The target is a YbaB/EbfC family DNA-binding protein from the bacterium *Actinomadura logoneensis*; the chain used here may be one domain of it.

Target sequence: MPIDTTEMFEELDMDAIEREERLVRLLSEVTFEEHSRDGVISVTCDGWGELVDIQLKATPTRASETGDFGQEIVDLAARAASSARQHQDELKEQLNIFTGEY

The site combines a strand (Glu50 to Ile54, plus Leu56), a loop (Lys57 to Arg62) and a helix (Ala63 to Ala77). Much of it is hydrophobic, with polar threonines in the loop and charges at Glu50 and Asp53. The binder is a 69-residue minibinder whose helices 3 and 4 make the modelled contacts.

Starting binder sequence: MSFKELFKEKLKELKKDPKSFVKSGKYLDFFADMAKIALKMEDPETTAELLNEVPEEIVEIFEEVEEEE

Structures and binding effects alike are computed, the effects coming from how a structure prediction model scores each interface; nothing here is measured, and whether any design really binds is unknown. Each candidate changes the parent sequence, the best design so far, and replaces it only if its predicted affinity is higher.

## Trial 1: Ala32Ile/Ala35Thr/Val59Thr

The first two mutations sit on helix 3, where Ala32 packs against the target's Ile54 and Leu56 and Ala35 only grazes Ile54. The third is on helix 4, where Val59 covers Thr61, Arg62 and Ala63 of the target. Predicted affinity falls sharply, and the parent sequence stays. The model finds no placement it trusts, so there are no new contacts to read. One likely factor is bulk: Ile and Thr are both larger than the alanines they replace.

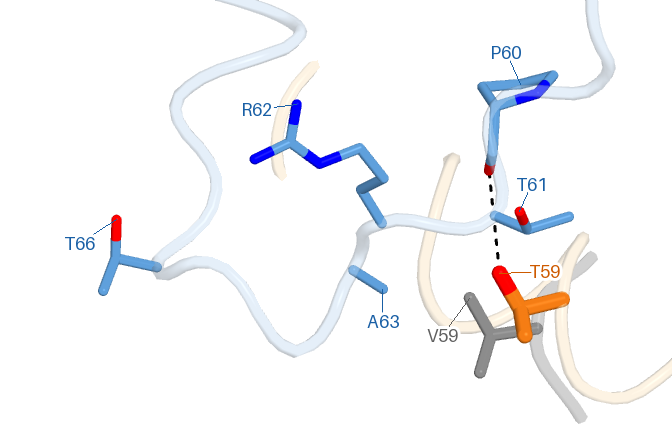
Val59Thr on the binder, with the old side chain in gray, the new one in orange and the target's Pro60, Thr61, Arg62, Ala63 and Thr66 in blue. Each close-up shows one of several predicted models, with close polar atoms joined by dashes; only those that persist from model to model count as bonds in the text.

## Trial 2: Lys4Arg/Leu28Ile/Lys36Phe/Asn52Ser

Lys4, on helix 1, has no steady target contact. On helix 3, Leu28 packs along the target's Leu56 to Thr59, and Lys36 lies against Leu51 and Ile54. Asn52, on helix 4, hydrogen-bonds to the backbone of Gly70 and Gln71. The predicted effect is positive, and this candidate becomes the parent sequence. Phe36 now covers the target's Leu51 to Ile54, while Ile28 keeps Leu56 and Ala58, and Ser52 loses the old hydrogen bonds. A hydrophobic ring probably suits this strand better than a charged lysine, though four mutations share the result.

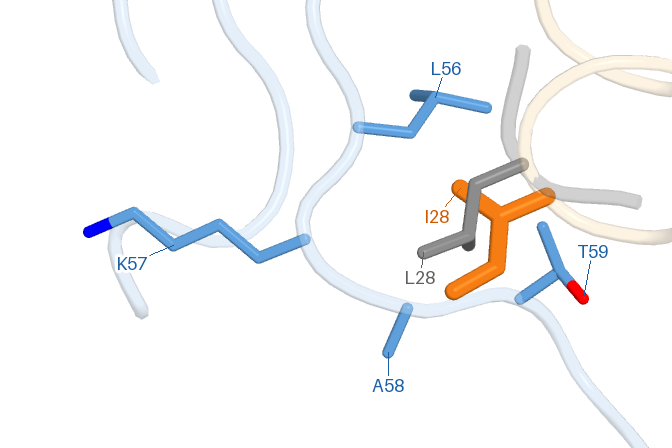
Leu28Ile on the binder, beside the target's Leu56, Lys57, Ala58 and Thr59.

## Trial 3: Phe31Ile/Leu39Lys/Lys40Arg

All three are on helix 3. Phe31 packs against the target's Leu56, Thr59, Phe69 and Ile73; Leu39 against Leu51 and Ala77; Lys40 packs on Leu51 and hydrogen-bonds to its backbone. The modelled interaction becomes much weaker, so the parent sequence is kept. No trustworthy pose emerges. Putting a charged lysine where Leu39 meets hydrophobic residues is a plausible cost, but the mutations cannot be separated.

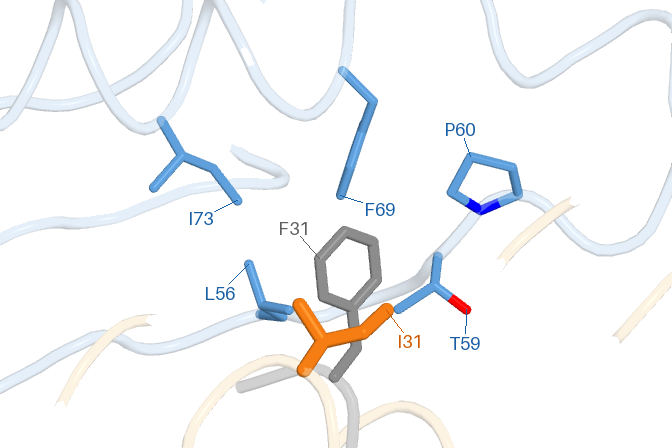
Phe31Ile laid onto the earlier design's pose, with the target's Leu56, Thr59, Pro60, Phe69 and Ile73.

## Trial 4: Leu51Arg/Ile58Thr/Phe62His

These lie on helix 4. Leu51 packs against the target's Gly70 and Ile73, Ile58 brushes Thr59 and Pro60, and Phe62 rests on Thr61. Predicted affinity drops by a large margin, leaving the parent sequence in place. Again the model offers no reliable pose. Each mutation swaps a hydrophobic side chain for a more polar one, and the charge of Arg51 beside Ile73 may be especially unwelcome.

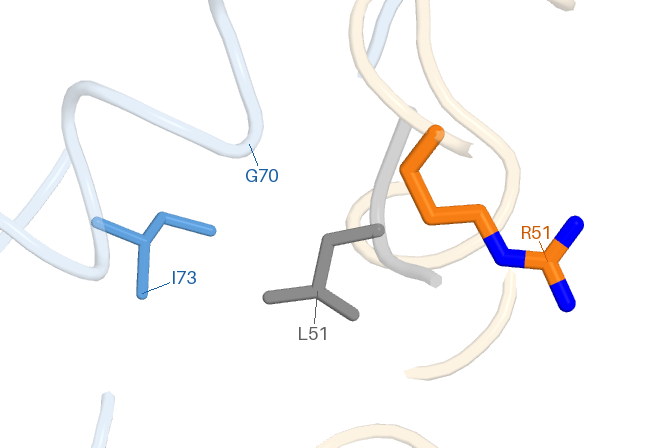
Leu51Arg laid onto the earlier design's pose, facing the target's Gly70 and Ile73.

## Trial 5: Met1Pro/Pro55Ala/Glu56Leu

Met1, in the leading loop, and Glu56, on helix 4, have no steady target contact. Pro55, also on helix 4, packs against the target's Pro60 and Thr66. Predicted affinity rises strongly, and the candidate is carried forward as the new parent sequence. Leu56 now packs against Ala63 and Thr66, while Ala55 keeps Thr66 but gives up Pro60. Exchanging a charge for a hydrophobic side chain that reaches the target likely helps, although Met1Pro and Pro55Ala arrive with it.

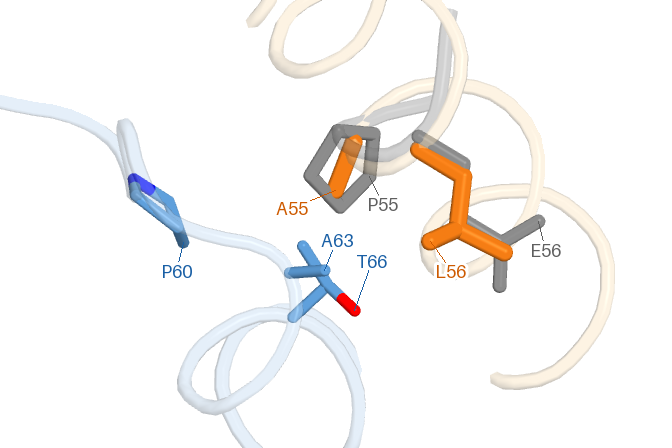
Pro55Ala and Glu56Leu on the binder, near the target's Pro60, Ala63 and Thr66.

## Trial 6: Phe36Ala/Leu39Pro/Ala55Phe

On helix 3, Phe36 spans the target's Leu51 to Ile54, and Leu39 packs against Leu51, Val74 and Ala77. On helix 4, Ala55 touches Thr66. The predicted effect is strongly negative; the parent sequence remains. The model has no confident arrangement to show. Proline inside a helix tends to disrupt it, which may matter here as much as the lost ring at 36.

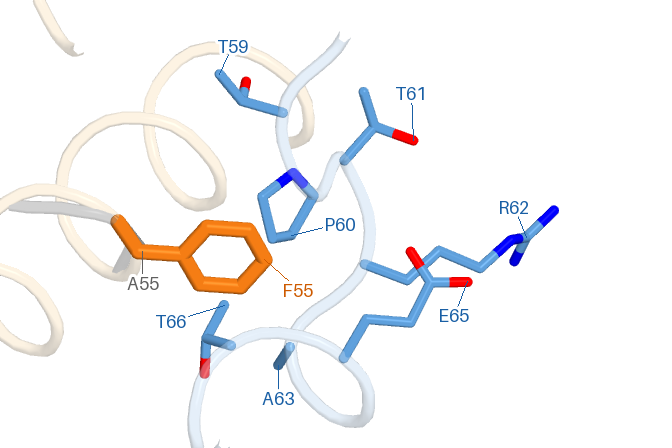
Ala55Phe laid onto the earlier design's pose, around the target's Thr59 to Ala63, Glu65 and Thr66.

## Trial 7: Lys23Asn/Phe31Tyr/Phe36Ile/Ser52Asn

Lys23, on helix 2, has no steady target contact. Phe31 packs against the target's Leu56, Thr59, Phe69 and Ile73, and Phe36 against Leu51 to Ile54. Ser52 grazes Thr66 and Gly67. Predicted affinity is essentially unchanged, so the parent sequence is retained. Tyr31 keeps every contact of Phe31, as another aromatic ring might. The smaller Ile36 holds Leu51 and Ile54 but loses Val52 and Asp53, and Asn52 still only grazes Thr66.

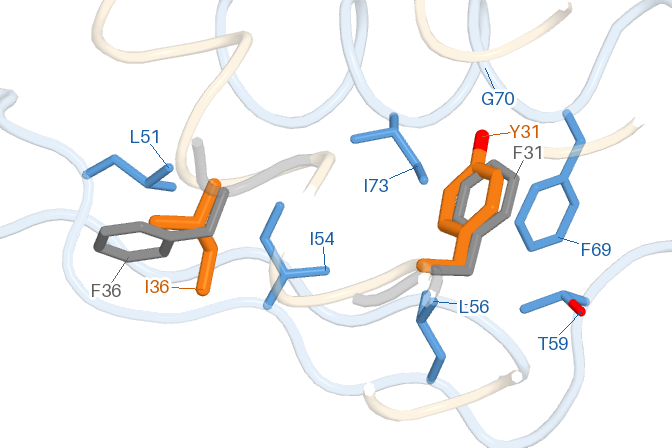
Phe31Tyr and Phe36Ile on the binder, with the target's Leu51, Ile54, Leu56, Thr59, Phe69, Gly70 and Ile73.

## Trial 8: Phe31Tyr/Ile58Gln/Val59Ile

Phe31 holds the same target contacts as before. On helix 4, Ile58 barely meets Thr59, and Val59 packs against Thr61, Arg62 and Ala63. The modelled interaction gets stronger, and this candidate becomes the parent sequence. Tyr31 preserves its contacts, Gln58 still only brushes Thr59, and Ile59 gains Pro60 while giving up Ala63. Unchanged Ser52 now packs on Thr66 and hydrogen-bonds to it, and Ala55 reaches Pro60. The slightly larger Ile59 may help cover the loop, but its share is not isolated.

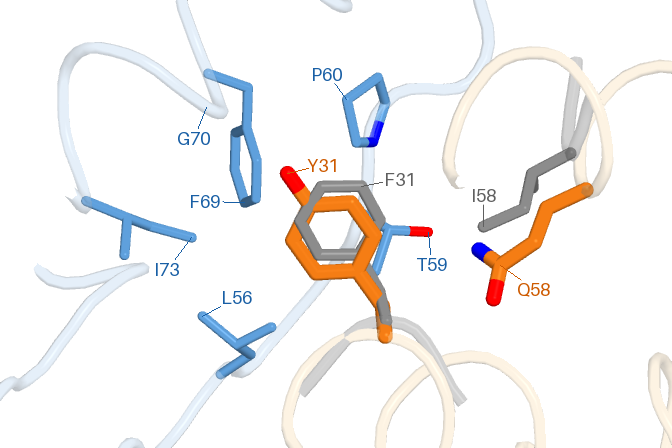
Phe31Tyr and Ile58Gln on the binder, with the target's Leu56, Thr59, Pro60, Phe69, Gly70 and Ile73.

## Trial 9: Ala32Val/Ala35Tyr/Leu56Tyr/Ile59Phe

Ala32 packs on the target's Leu56 and Ala35 on Ile73, both from helix 3. From helix 4, Leu56 covers Ala63 and Thr66, and Ile59 covers Pro60, Thr61 and Arg62. Predicted affinity falls heavily, and the parent sequence stands. No dependable pose is available. Every mutation adds size, so crowding is a reasonable suspicion.

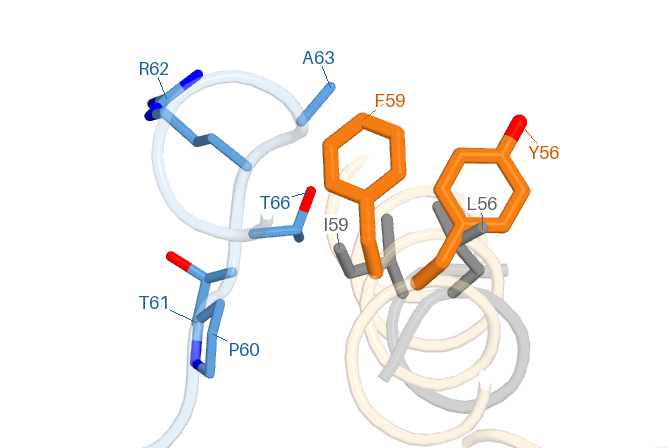
Ile59Phe and Leu56Tyr on the binder, beside the target's Pro60, Thr61, Arg62, Ala63 and Thr66.

## Trial 10: Tyr31Asp/Phe36Arg/Leu39Tyr/Ile59Met

Tyr31 packs against the target's Leu56, Thr59, Phe69 and Ile73; Phe36 against Leu51 to Ile54; Leu39 against Leu51, Val74 and Ala77; Ile59 against Pro60 to Arg62. The predicted effect is strongly negative, and the parent sequence is unchanged. Asp31 keeps only Thr59, with a hydrogen bond. Arg36 gains a salt bridge to Asp53 and a hydrogen bond to the backbone of Ile54, but Lys40 loses its own salt bridge to Glu50. Tyr39 misses Val74, and Met59 swaps Pro60 for Ala63. New polar contacts apparently do not repay the lost hydrophobic ones.

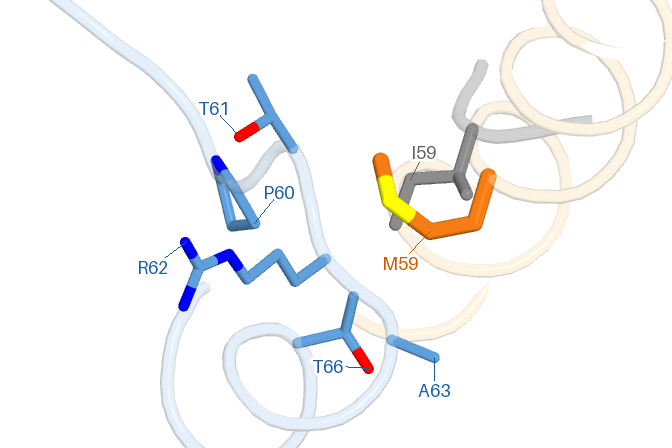
Ile59Met on the binder, near the target's Pro60, Thr61, Arg62, Ala63 and Thr66.

## Trial 11: Tyr27Gly/Thr47Ile/Ser52Asn

Tyr27, on helix 3, packs on the target's Thr59. On helix 4, Thr47 packs on Val74, and Ser52 both packs on and hydrogen-bonds to Thr66. Predicted affinity falls, plainly but not drastically, so the parent sequence holds. Gly27 barely reaches Thr59, Ile47 keeps Val74, and Asn52 keeps its hydrogen bond to Thr66 while adding one to the backbone of Gly67. Losing the whole side chain at 27 is a likely contributor.

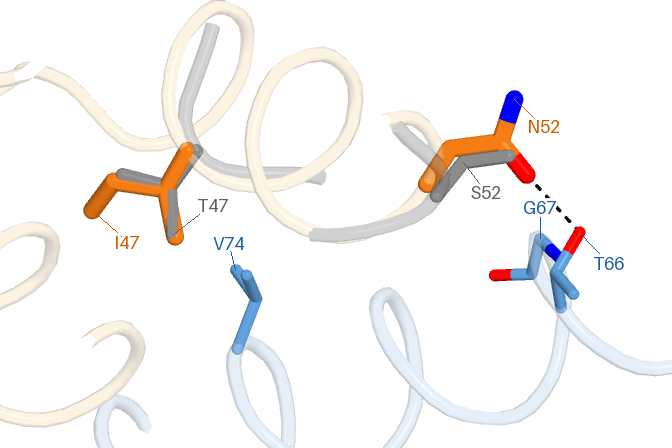
Ser52Asn and Thr47Ile on the binder, with the target's Thr66, Gly67 and Val74.

## Trial 12: Leu39Asp/Lys40Trp/Ala55Glu

Leu39 packs against the target's Leu51, Val74 and Ala77. Its neighbour Lys40 forms a salt bridge with Glu50, packs on Leu51 and hydrogen-bonds to that residue's backbone. Ala55 touches Pro60 and Thr66. The modelled interaction weakens greatly, and the parent sequence is kept. With no confident pose, only the chemistry is suggestive: Asp39 brings charge to a hydrophobic patch, and Trp40 cannot form the salt bridge.

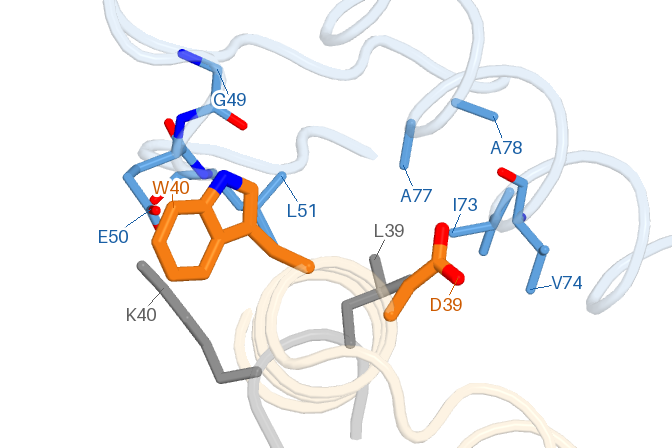
Leu39Asp and Lys40Trp laid onto the earlier design's pose, by the target's Gly49, Glu50, Leu51, Ile73, Val74, Ala77 and Ala78.

## Trial 13: Tyr27Ile/Ala32Ser/Phe36Thr/Leu39Ala

All four are on helix 3. Tyr27 packs on the target's Thr59, Ala32 on Leu56, Phe36 on Leu51 to Ile54, and Leu39 on Leu51, Val74 and Ala77. Predicted affinity drops steeply; the parent sequence survives. Ile27 has no steady contact, and Ser32, Thr36 and Ala39 merely graze the target. Lys40 also loses Leu51. Smaller side chains at 36 and 39 probably leave the strand poorly covered.

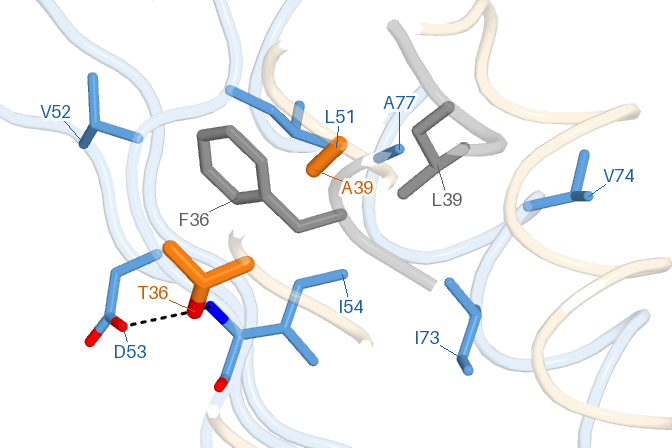
Phe36Thr and Leu39Ala on the binder, with the target's Leu51 to Ile54, Ile73, Val74 and Ala77.

## Trial 14: Ala35Leu/Leu39Met/Ile59Val

Ala35 packs on the target's Ile73, Leu39 on Leu51, Val74 and Ala77, and Ile59 on Pro60, Thr61 and Arg62. The predicted effect is negative and large, so the parent sequence remains. Leu35 turns from Ile73 to Ile54, Met39 loses Ala77, and Val59 keeps all its contacts. Ser52 trades its Thr66 side-chain contacts for hydrogen bonds to the backbone of Thr66, Gly67 and Gly70. These modest shifts do not fully explain so large a fall.

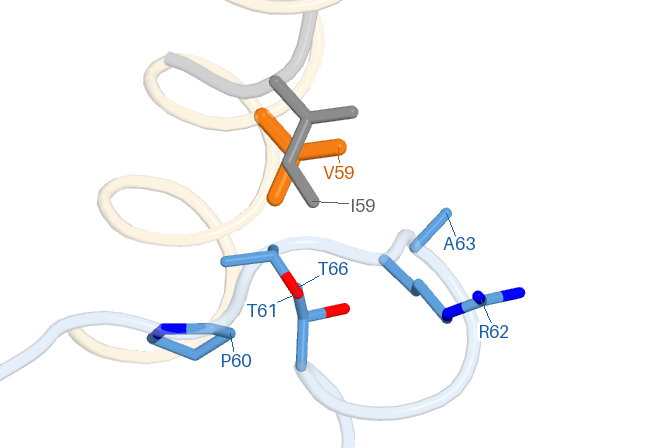
Ile59Val on the binder, beside the target's Pro60, Thr61, Arg62, Ala63 and Thr66.

## Trial 15: Tyr31Leu/Leu39Tyr/Leu51Val

Tyr31 covers the target's Leu56, Thr59, Phe69 and Ile73, Leu39 covers Leu51, Val74 and Ala77, and Leu51 of the binder covers Gly70 and Ile73. Predicted affinity barely moves, and the parent sequence is retained. Leu31 loses only Ile73, Tyr39 loses only Val74, and Val51 swaps Ile73 for Phe69. All three replacements can still make hydrophobic contact, which may be why the set is tolerated.

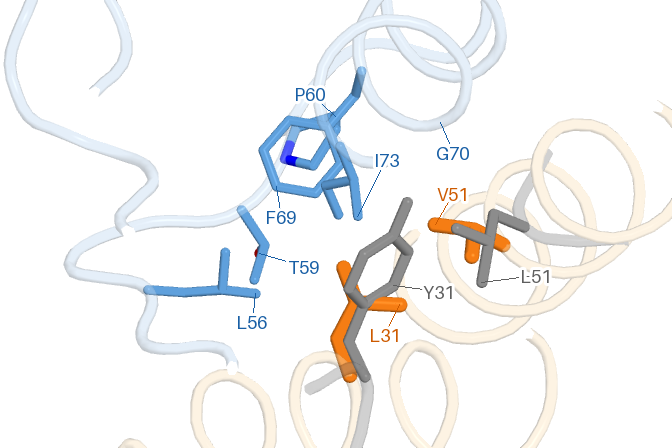
Tyr31Leu and Leu51Val on the binder, with the target's Leu56, Thr59, Pro60, Phe69, Gly70 and Ile73.

## Trial 16: Tyr31Leu/Phe36Trp/Lys40Phe/Ser52Thr

Tyr31 and Phe36 hold the loop and strand contacts already described. Lys40 pairs with the target's Glu50 and engages Leu51, while Ser52 packs on and hydrogen-bonds to Thr66. Predicted affinity falls far, and the parent sequence stays. Leu31 loses Ile73, Trp36 keeps Leu51 and Val52 but not Asp53 or Ile54, Phe40 has no steady contact, and Thr52 packs without its hydrogen bond. Removing the positive charge opposite Glu50 is a probable cost.

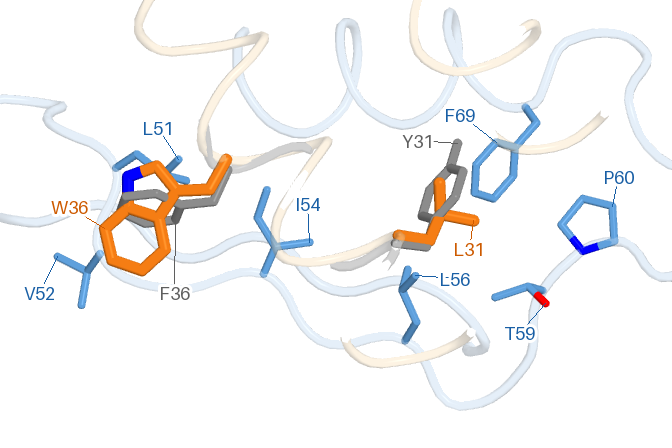
Tyr31Leu and Phe36Trp on the binder, near the target's Leu51, Val52, Ile54, Leu56, Thr59, Pro60 and Phe69.

## Trial 17: Tyr27His/Ala48Trp/Leu56His/Phe62His

Tyr27 packs on the target's Thr59. On helix 4, Ala48 packs on Gln71, Leu56 on Ala63 and Thr66, and Phe62 grazes Thr59 and Pro60. The modelled interaction is much weaker, and the parent sequence is not replaced. Trp48 gains Gly67, including a hydrogen bond to its backbone, but His27 only grazes Thr59, and His56 and His62 have no steady contact. Ser52 loses Thr66 as well. The more polar His56 probably suits its hydrophobic spot less than leucine does.

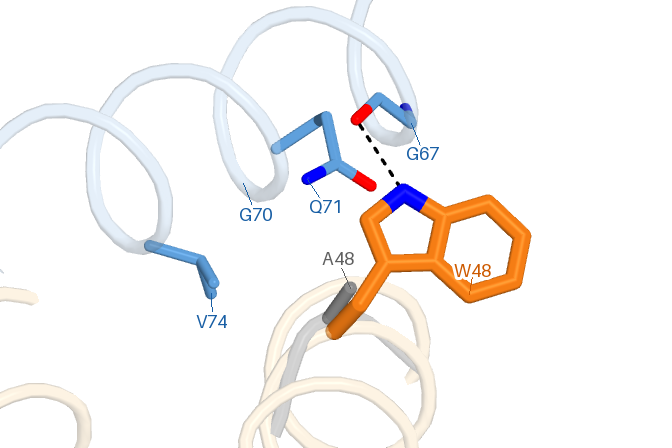
Ala48Trp on the binder, with the target's Gly67, Gly70, Gln71 and Val74.

## The best design and what this target wants

The overall best is the candidate from trial 8, with a predicted affinity far above the starting design's.

Final binder sequence: PSFRELFKEKLKELKKDPKSFVKSGKYIDFYADMAFIALKMEDPETTAELLSEVALEQIEIFEEVEEEE

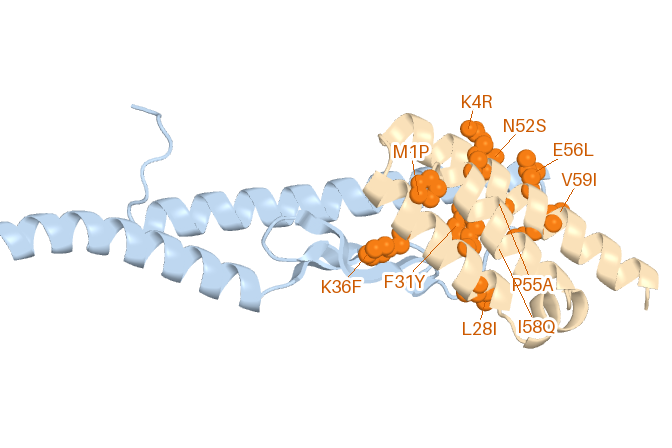
The whole final complex, with the target in pale blue, the binder in pale orange and the side chains that differ from the start as orange spheres.

The predictions favor a hydrophobic face on helix 3 against the target's strand and helix. Position 36 does best with Phe; Ile appears in a neutral set, whereas Ala, Thr, Arg and Trp appear only in sets that fall. Position 39 favors Leu, with Tyr tolerated in one set but not another. Position 31 suits Phe or Tyr, and Leu has mixed results. Ile28 and Tyr27 complete the contacts near the loop.

Alanines at 32 and 35 look worth keeping, since every set that replaces them loses predicted affinity. Lys40 is the useful charge, placed to pair with Glu50.

On helix 4, Leu56 and a medium-sized aliphatic at 59 suit the loop and the start of the target's helix, beside a small Ala55. Position 51 wants a hydrophobic side chain, Leu or Val, and Ser52 can add a hydrogen bond to Thr66.

What to avoid, then, is charge at 39 or 51, bulk at 32, 35 or 55, and the loss of Lys40. Because mutations came in groups, these are leanings from predictions rather than proven rules for single positions.